Biochemist: The target is a eukaryotic yippee-like protein: MVKTFQHYLGSECHRTYSCVHCRAHLAGHTDLISKSFQGSQGRAYLFNEVVNVDSGIPQERLLLTGMHAVSDIHCKCCKTTLGWKYERAYENSQKYKEGKFIIELIHMIKDNGWS

The starting design is a 91-residue minibinder: SLAEELAKMSPKELVRFIEELIEELRDALRRYKAGEISEDEAFDIVEIGAITILLLAAIEDKEVRKKMEELSEVLVKHFNVNIEVPKPKHQ

Backbone model:
Amino acid sequence: MVKTFQHYLGSECHRTYSCVHCRAHLAGHTDLISKSFQGSQGRAYLFNEVVNVDSGIPQERLLLTGMHAVSDIHCKCCKTTLGWKYERAYENSQKYKEGKFIIELIHMIKDNGWS
Amino acid sequence: SLAEELAKMSPKELVRFIEELIEELRDALRRYKAGEISEDEAFDIVEIGAITILLLAAIEDKEVRKKMEELSEVLVKHFNVNIEVPKPKHQ
């Protein structure tokens, strides 16, 4: 028996975000944590998990919220750079991001399961 | 910011904050099911709930952690959010 009740927000359990360039599946809506993030080119969403991405080498980068170590992520299919994975946050207030991913809205489309 | 506000709160204040957030989530669920608010409007509260759990991951106060578990249960069960209360990172 599935422990998760998936009927409360319509058919949301299958709602996906896909790469706007090649339509590869990138993330499910159930993994969306926050819509209030910022990438290098505009607004970004923070996800708990993503798929069909390759990670680059971790690099230290000074972001608006302080120093982080991030790995750029790109679509495994079309190689478009999508955002980054937070490898480490040096400020305690930012450590909740560690292990999470951002993908910029300009690279995503709502693909399956949306009303 | 939410992180700065939570950092200033005592354990008692944190319990109250989380209790109020759970009530806001229950109200949002009712209104969404009734067609009174959009999914995006409901997600605004869901996002605050999820980030609150993540921001308080290291807290050891037993009453606060109990309320975090209650908040997580509401998020998972009623909003289908993939989240759980993290265990403290260093034992």
């Amino acid at each position: 028996m599935v422990k998760t009740f998936q009927h409360y927000l319509g058919s949301e359990c299958h709602r996906t975000y896909s790469c706007v360039h090649c339509r590869a599946h990138l993330a499910g809506h159930t993994d969306l944590i926050s819509k209030s993030f910022q990438g290098s080119q505009g607004r970004a969403y923070l996800f708990n998990e993503v798929v069909n991405v390759d990670s680059g080498i971790p690099q230290e980068r000074l972001l608006l919220t302080g120093m982080h170590a991030v790995s750029d992520i790109h679509c495994k299919c079309c190689k478009t750079t999508l955002g980054w994975k937070y490898e480490r946050a040096y400020e305690n207030s930012q450590k909740y991001k560690e292990g999470k991913f951002i993908i910029e809205l300009i690279h995503m489309i709502k693909d399956n399961g949306w009303s | 910011s939410l992180a700065e506000e939570l950092a200033k709160m005592s354990p008692k204040e944190l319990v109250r904050f989380i209790e109020e957030l759970i009530e806001e989530l229950r109200d949002a669920l009712r209104r969404y099911k009734a067609g009174e608010i959009s999914e995006d409007e409901a997600f605004d509260i869901v996002e605050i709930g999820a980030i609150t759990i993540l921001l308080l991951a290291a807290i050891e106060d037993k009453e606060v952690r109990k309320k975090m578990e209650e908040l997580s249960e509401v998020l998972v069960k009623h909003f289908n959010v993939n989240i759980e209360v993290p265990k403290p990172k260093h034992q």

How does it sit?

Structural biologist: Every structure and outcome here is a computed prediction, not a measurement. The binder's third helix lies along a target loop running from Leu32 to Ser36 and reaches the target's Tyr96. Its second helix meets the target's Tyr8 and Leu9, and its tail touches the target's Thr30 and Asp31.

Biochemist: The first trial makes Glu39Gln and Phe43Tyr in helix 3. Glu39 forms a salt bridge with the target's Arg15, though near its like-charged Glu12, and Phe43 packs against its Leu32 and Lys35. Do these edits raise predicted binding?

Structural biologist: They lower it sharply, leaving no reliable pose. Glutamine gives up the charge and tyrosine adds a hydroxyl to a packing ring; either could be responsible.

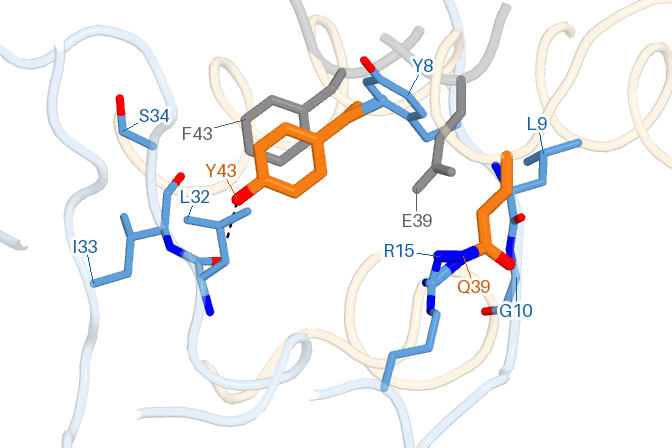
Glu39Gln and Phe43Tyr near the target's Arg15, Leu32 and Ile33, with old side chains gray, new ones orange and target residues blue. In every panel, a dashed line is a polar contact in that particular model; a bond that most other predictions lack is treated as absent in the text.

Biochemist: Take Phe79Asp and Asn82Tyr. Phe79, in helix 4, grazes the target's Leu9. Asn82, in the tail, hydrogen-bonds to the target's Asp31 and, backbone to backbone, to its Thr30. Is predicted binding poorer?

Structural biologist: Yes, much poorer, with no dependable placement. Tyrosine may be too large for asparagine's bonding geometry, or aspartate may disrupt helix 4's packing.

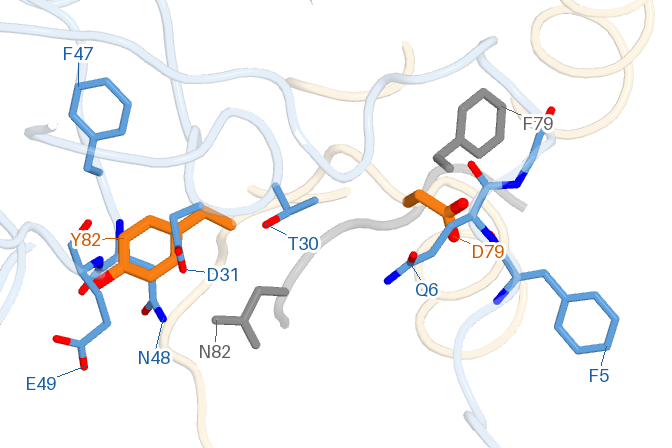
Asn82Tyr and Phe79Asp, overlaid on the earlier pose, near the target's Gln6, Thr30 and Asp31.

Biochemist: Glu47, in helix 3, hydrogen-bonds to the target's Ser34 and Ser36, while Lys77, in helix 4, has no regular partner on the target. Are Glu47Lys and Lys77Arg a predicted improvement?

Structural biologist: No, a long step backward, and the pose becomes uncertain. I suspect Lys47, which cannot accept hydrogen bonds from the serines and brings positive charge near the target's Lys35.

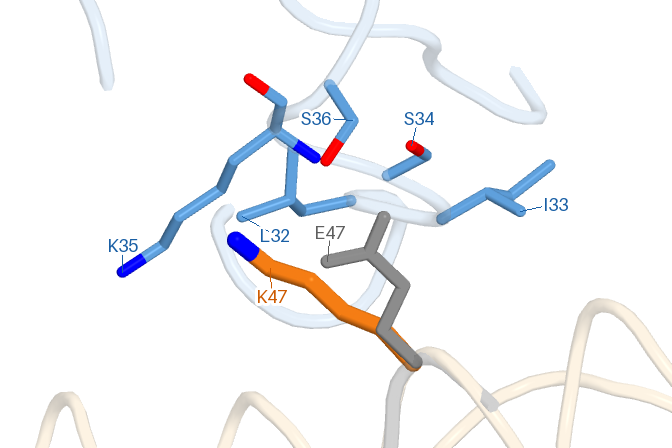
Glu47Lys, overlaid on the earlier pose, beside the target's Ser34, Lys35 and Ser36.

Biochemist: Do Ala50Ile and Glu84Arg leave the target more firmly bound in the model? Ala50, in helix 3, just brushes the target's Ile33, and Glu84, in the tail, makes no lasting contact.

Structural biologist: Yes, more firmly, and this becomes the current lead. Ile50 packs against that Ile33, and the binder's Asn82 now also packs against the target's Thr30. Filling space beside a hydrophobic side chain is the likely benefit, though Arg84, still without a partner, could contribute.

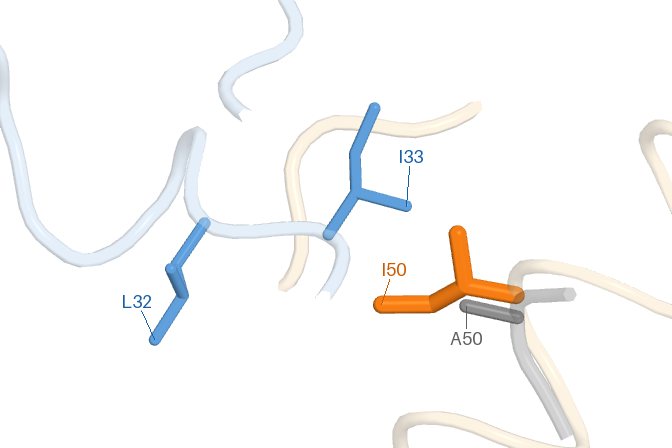
Ala50Ile beside the target's Leu32 and Ile33.

Biochemist: Leu29Gly falls in helix 2 and Ala58Gly in the loop after helix 3. Neither original residue steadily touches the target. Does predicted binding rise?

Structural biologist: It does, so both join the current lead. The glycines make no steady contact either, but the pose shifts: the binder's Glu47 gains a hydrogen bond to the target's Lys35 backbone, while its Tyr32 leaves the target's Leu9. Any benefit seems indirect.

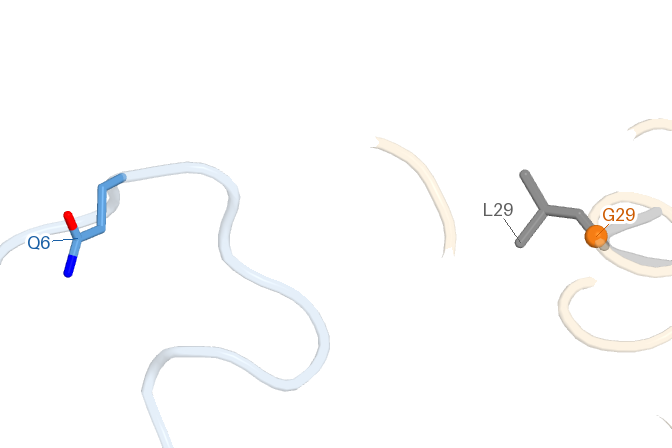
Leu29Gly near the target's Gln6.

Biochemist: Phe43 now rests on the target's Leu32, Ile33 and Lys35, and Asn82 holds its Thr30 and Asp31. Are Phe43His and Asn82Ile expected to bind more poorly than the current lead?

Structural biologist: Yes, far more poorly. His43 trades packing on that Ile33 for a hydrogen bond to its backbone. Ile82 loses asparagine's hydrogen bonds and only skims the target's Thr30, and the binder's Glu47 lets go of the target's Ser36. Either edit could account for the loss.

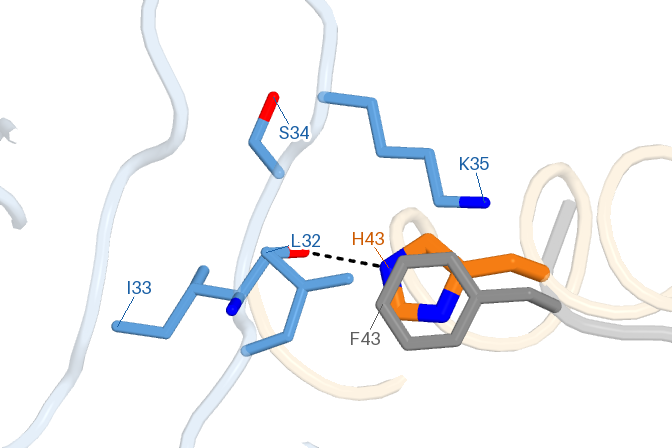
Phe43His beside the target's Leu32, Ile33 and Lys35.

Biochemist: Would Ala7Ser with Glu47Asp be a predicted improvement? Ala7, in helix 1, has no steady target contact, while Glu47 bonds to the target's Ser34, Ser36 and Lys35 backbone.

Structural biologist: No, a major setback, with no trustworthy pose. Aspartate keeps the charge but is one carbon shorter, so reach may matter too, assuming Ser7 is harmless.

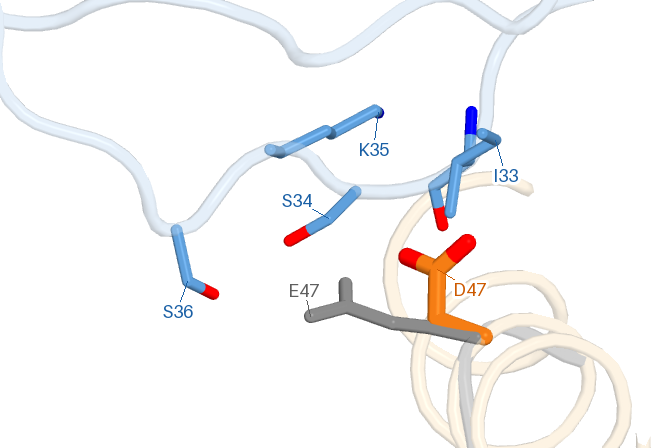
Glu47Asp, overlaid on the earlier pose, near the target's Ser34, Lys35 and Ser36.

Biochemist: Now Phe43His comes with Leu54Ser. Phe43 lies on the target's loop, and Leu54, in helix 3, spans its Ile33 and Tyr96. Is the modelled hold firmer?

Structural biologist: No, much looser. His43 again bonds to the target's Ile33 backbone but packs only against its Leu32, and Ser54 hardly reaches its Tyr96. The pose moves, and the binder's Glu47 loses its bonds to the target's Lys35 and Ser36. Smaller polar residues probably cover this hydrophobic surface poorly.

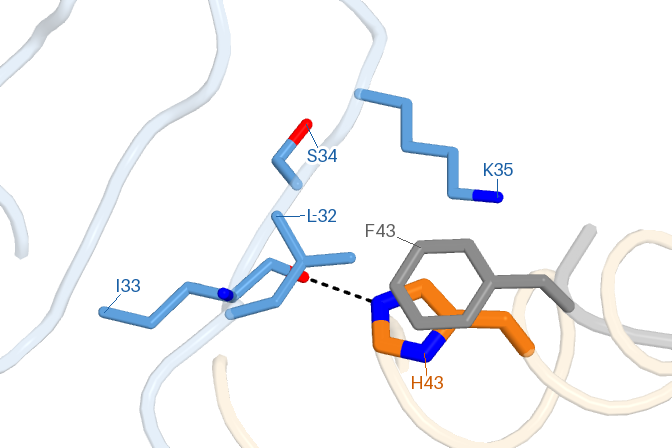
Phe43His alongside the target's Leu32, Ile33, Ser34 and Lys35.

Biochemist: Glu39 pairs with the target's Arg15, and Leu55, at the end of helix 3, packs against its Tyr96. Do Glu39Leu and Leu55Gln raise predicted binding?

Structural biologist: No, they lower it. Leu39 packs against the target's Arg15 and His29, while Gln55 touches its Ser93 and bonds to its Asn92 backbone. The binder's Asp40 also gains a salt bridge to the target's Lys110. These additions apparently do not repay the lost Arg15 pairing and Tyr96 packing.

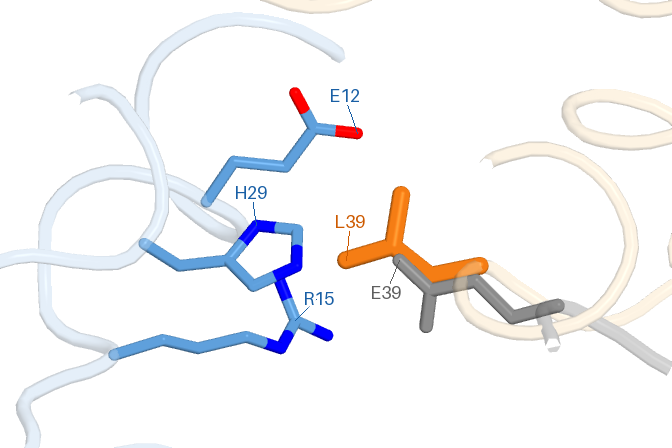
Glu39Leu near the target's Glu12, Arg15 and His29.

Biochemist: Consider Glu39Ser, at that same Arg15 salt bridge, with Ile51Val. Ile51, in helix 3, leans on the target's Tyr96. Is predicted binding weaker?

Structural biologist: Yes, by a wide margin. Ser39 keeps a hydrogen bond to the target's Arg15, but without the charge. Val51 drops its Tyr96 contact and only grazes the target's Ile33. The pose shifts, taking the binder's Ala3 off the target's Ser93. Both side chains may simply be too short.

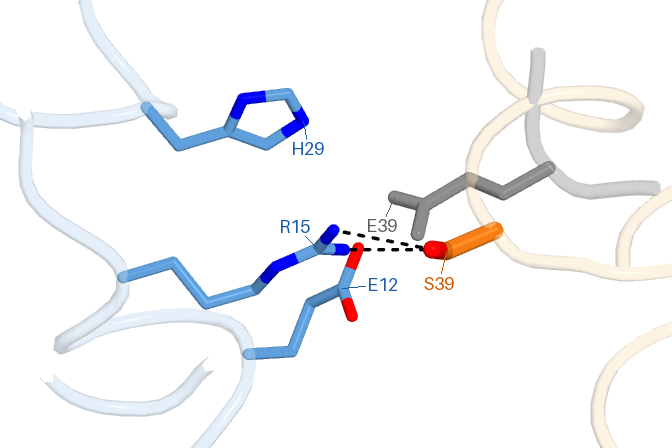
Glu39Ser near the target's Glu12, Arg15 and His29.

Biochemist: Is Leu55Ile with Lys66Arg predicted to improve on the current lead? Leu55 contacts the target's Tyr96; Lys66, in helix 4, has no regular target contact.

Structural biologist: Yes, an improvement, and both are carried forward. Ile55 still packs on that tyrosine, and Arg66 has no partner. As the pose adjusts, the binder's Lys33 settles on the target's Tyr8, and its Ile83 on the target's Ile33 and Asn48. Isoleucine's different branching may reseat the helix, but the edits cannot be separated.

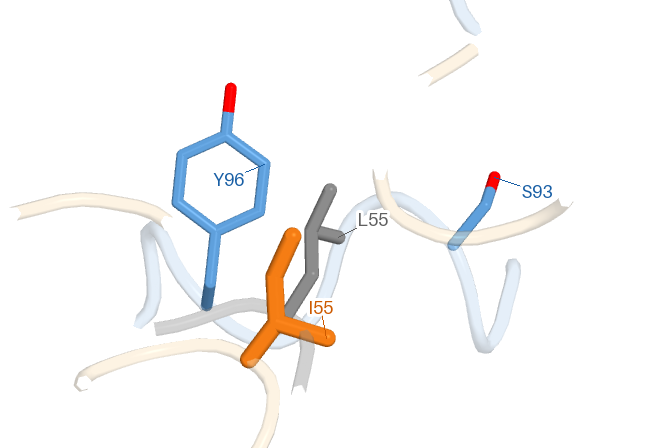
Leu55Ile beside the target's Ser93 and Tyr96.

Biochemist: Glu39Leu and Glu47Thr replace the partners of the target's Arg15 and of its Ser34 and Ser36. Is the predicted grip firmer?

Structural biologist: No, far weaker, with no convincing pose. Leu39 allowed a pose in an earlier design, which casts suspicion on threonine, short and uncharged, or on losing both acids together.

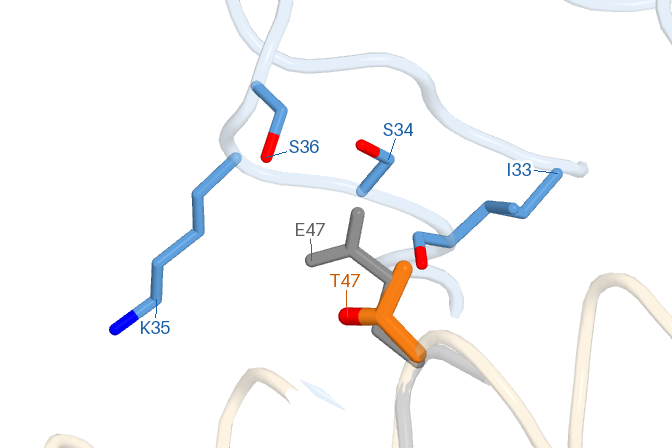
Glu47Thr, overlaid on the earlier pose, near the target's Ser34, Lys35 and Ser36.

Biochemist: Leu25 in helix 2 and Lys87 in the tail make no steady contact with the target. Do Leu25Ala and Lys87Glu increase predicted binding?

Structural biologist: No, they reduce it. Neither replacement engages the target, yet the pose shifts: the binder's Lys33 leaves the target's Tyr8, while its Asn82 gains packing on the target's Asp31. The contacts offer no clear cause, though alanine might loosen the binder's own core.

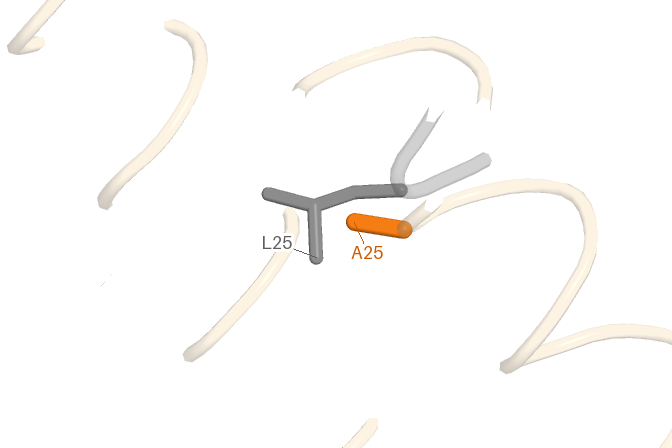
Leu25Ala, with no target residue close enough to draw.

Biochemist: Ile51 packs on the target's Tyr96, and Val81, in the tail, lightly touches its Thr30. Do Ile51Leu and Val81Asp worsen predicted binding?

Structural biologist: Yes, greatly. Leu51 touches the target's Ile33, Ser34 and Tyr96, and Asp81 has no steady contact. In a shifted pose, the binder's Arg84 gains salt bridges to the target's Asp31 and Glu49. However, the binder's Lys33, Phe43 and Leu54 lose packing on the target's Tyr8, Ile33 and Lys100, respectively. The new contacts seem to come at the expense of a better fit.

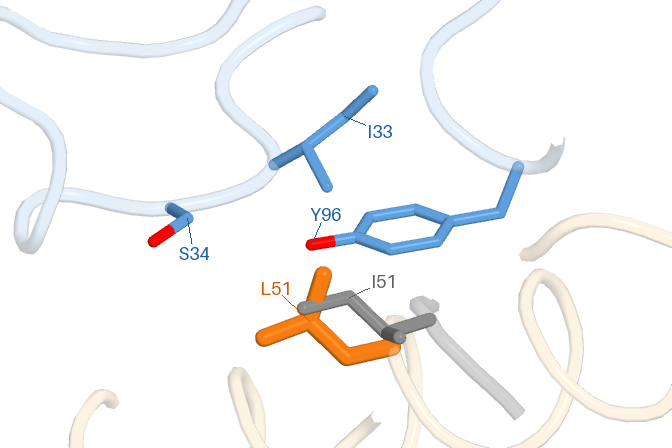
Ile51Leu among the target's Ile33, Ser34 and Tyr96.

Biochemist: The binder's Lys33, in helix 2, rests on the target's Tyr8, and Leu54 now meets the target's Ile33, Tyr96 and Lys100. Are Lys33Tyr and Leu54Met a predicted gain?

Structural biologist: No, a step backward. Met54 keeps leucine's partners, but Tyr33 loses the target's Tyr8. That lost contact is the visible suspect, although methionine's flexibility may also carry a cost.

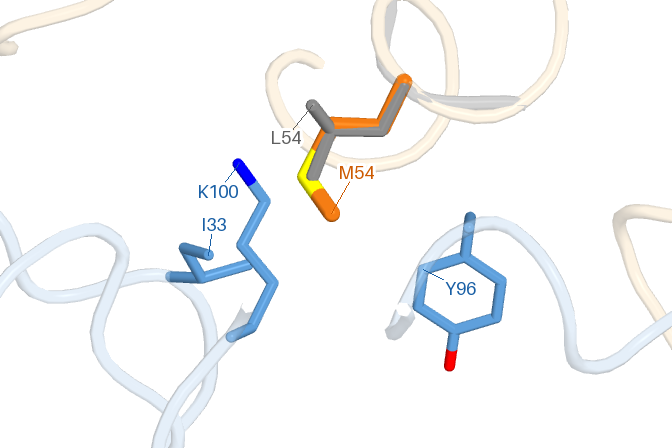
Leu54Met against the target's Ile33, Tyr96 and Lys100.

Biochemist: Pro11 starts helix 2 and Glu60 lies in a loop, neither steadily touching the target. Do Pro11Asp and Glu60Lys tighten modelled binding?

Structural biologist: No, it is about as firm, and the current lead stays. Neither new residue engages the target, which may explain why the charge changes are tolerated.

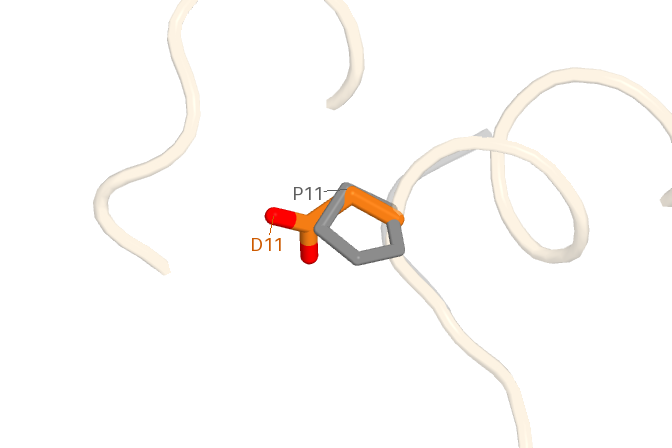
Pro11Asp, with no target residue within drawing range.

Biochemist: Ile50 packs against the target's Ile33, and Asn82 bonds to its Thr30 and Asp31. Do Ile50Glu and Asn82Asp raise predicted binding?

Structural biologist: No, it falls steeply, and no credible pose remains. Glu50 would put charge against a hydrophobic side chain, and Asp82 would face another aspartate without asparagine's hydrogen-donating amide. Either could suffice.

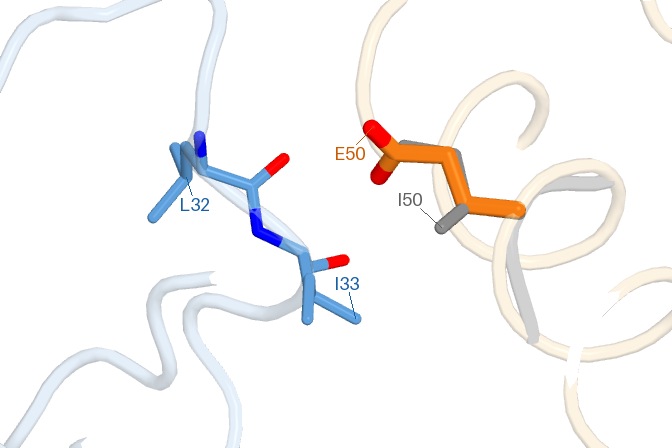
Ile50Glu, overlaid on the earlier pose, beside the target's Leu32 and Ile33.

Biochemist: Which design comes out best overall?

Structural biologist: The one carrying Leu29Gly, Ala50Ile, Leu55Ile, Ala58Gly, Lys66Arg and Glu84Arg. It is predicted to bind far better than the start, with a confidently modelled interface.

Its sequence is: SLAEELAKMSPKELVRFIEELIEELRDAGRRYKAGEISEDEAFDIVEIGIITILILAGIEDKEVRRKMEELSEVLVKHFNVNIRVPKPKHQ

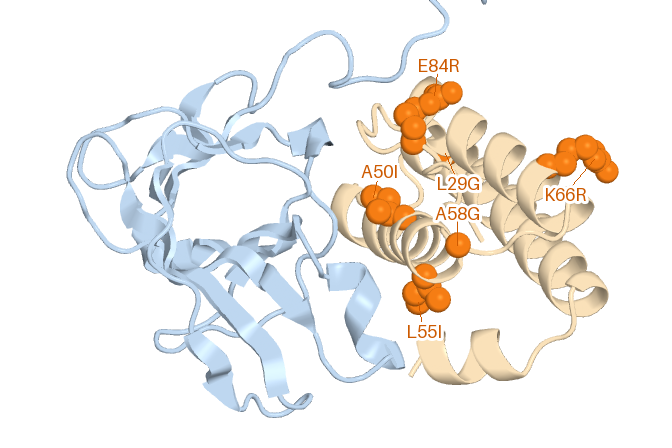
The whole final complex, with the target pale blue, the binder pale orange and side chains that differ from the start as orange spheres.

Biochemist: What does this target want from a binder?

Structural biologist: Edits came in pairs, so individual preferences are inferences. The predictions favor a hydrophobic face on helix 3: Phe43 and Ile50 against the target's Ile33, Ile51 and Ile55 against its Tyr96, and Leu54 spanning both.

They also favor precise polar partners: Glu47 for the target's Ser34 and Ser36, Glu39 for its Arg15, and Asn82 for its Thr30 and Asp31. Every variant replacing any of these fares worse. Around them, the binder's Asp40 pairs with the target's Lys35, Lys33 rests on the target's Tyr8, and Ile83 packs against its Ile33 and Asn48.

The predictions argue against making the hydrophobic face smaller or more polar, shortening or neutralizing those glutamates, and placing an acid at position 82. Extra contacts alone are no guarantee, and even edits away from the interface can move the pose for better or worse.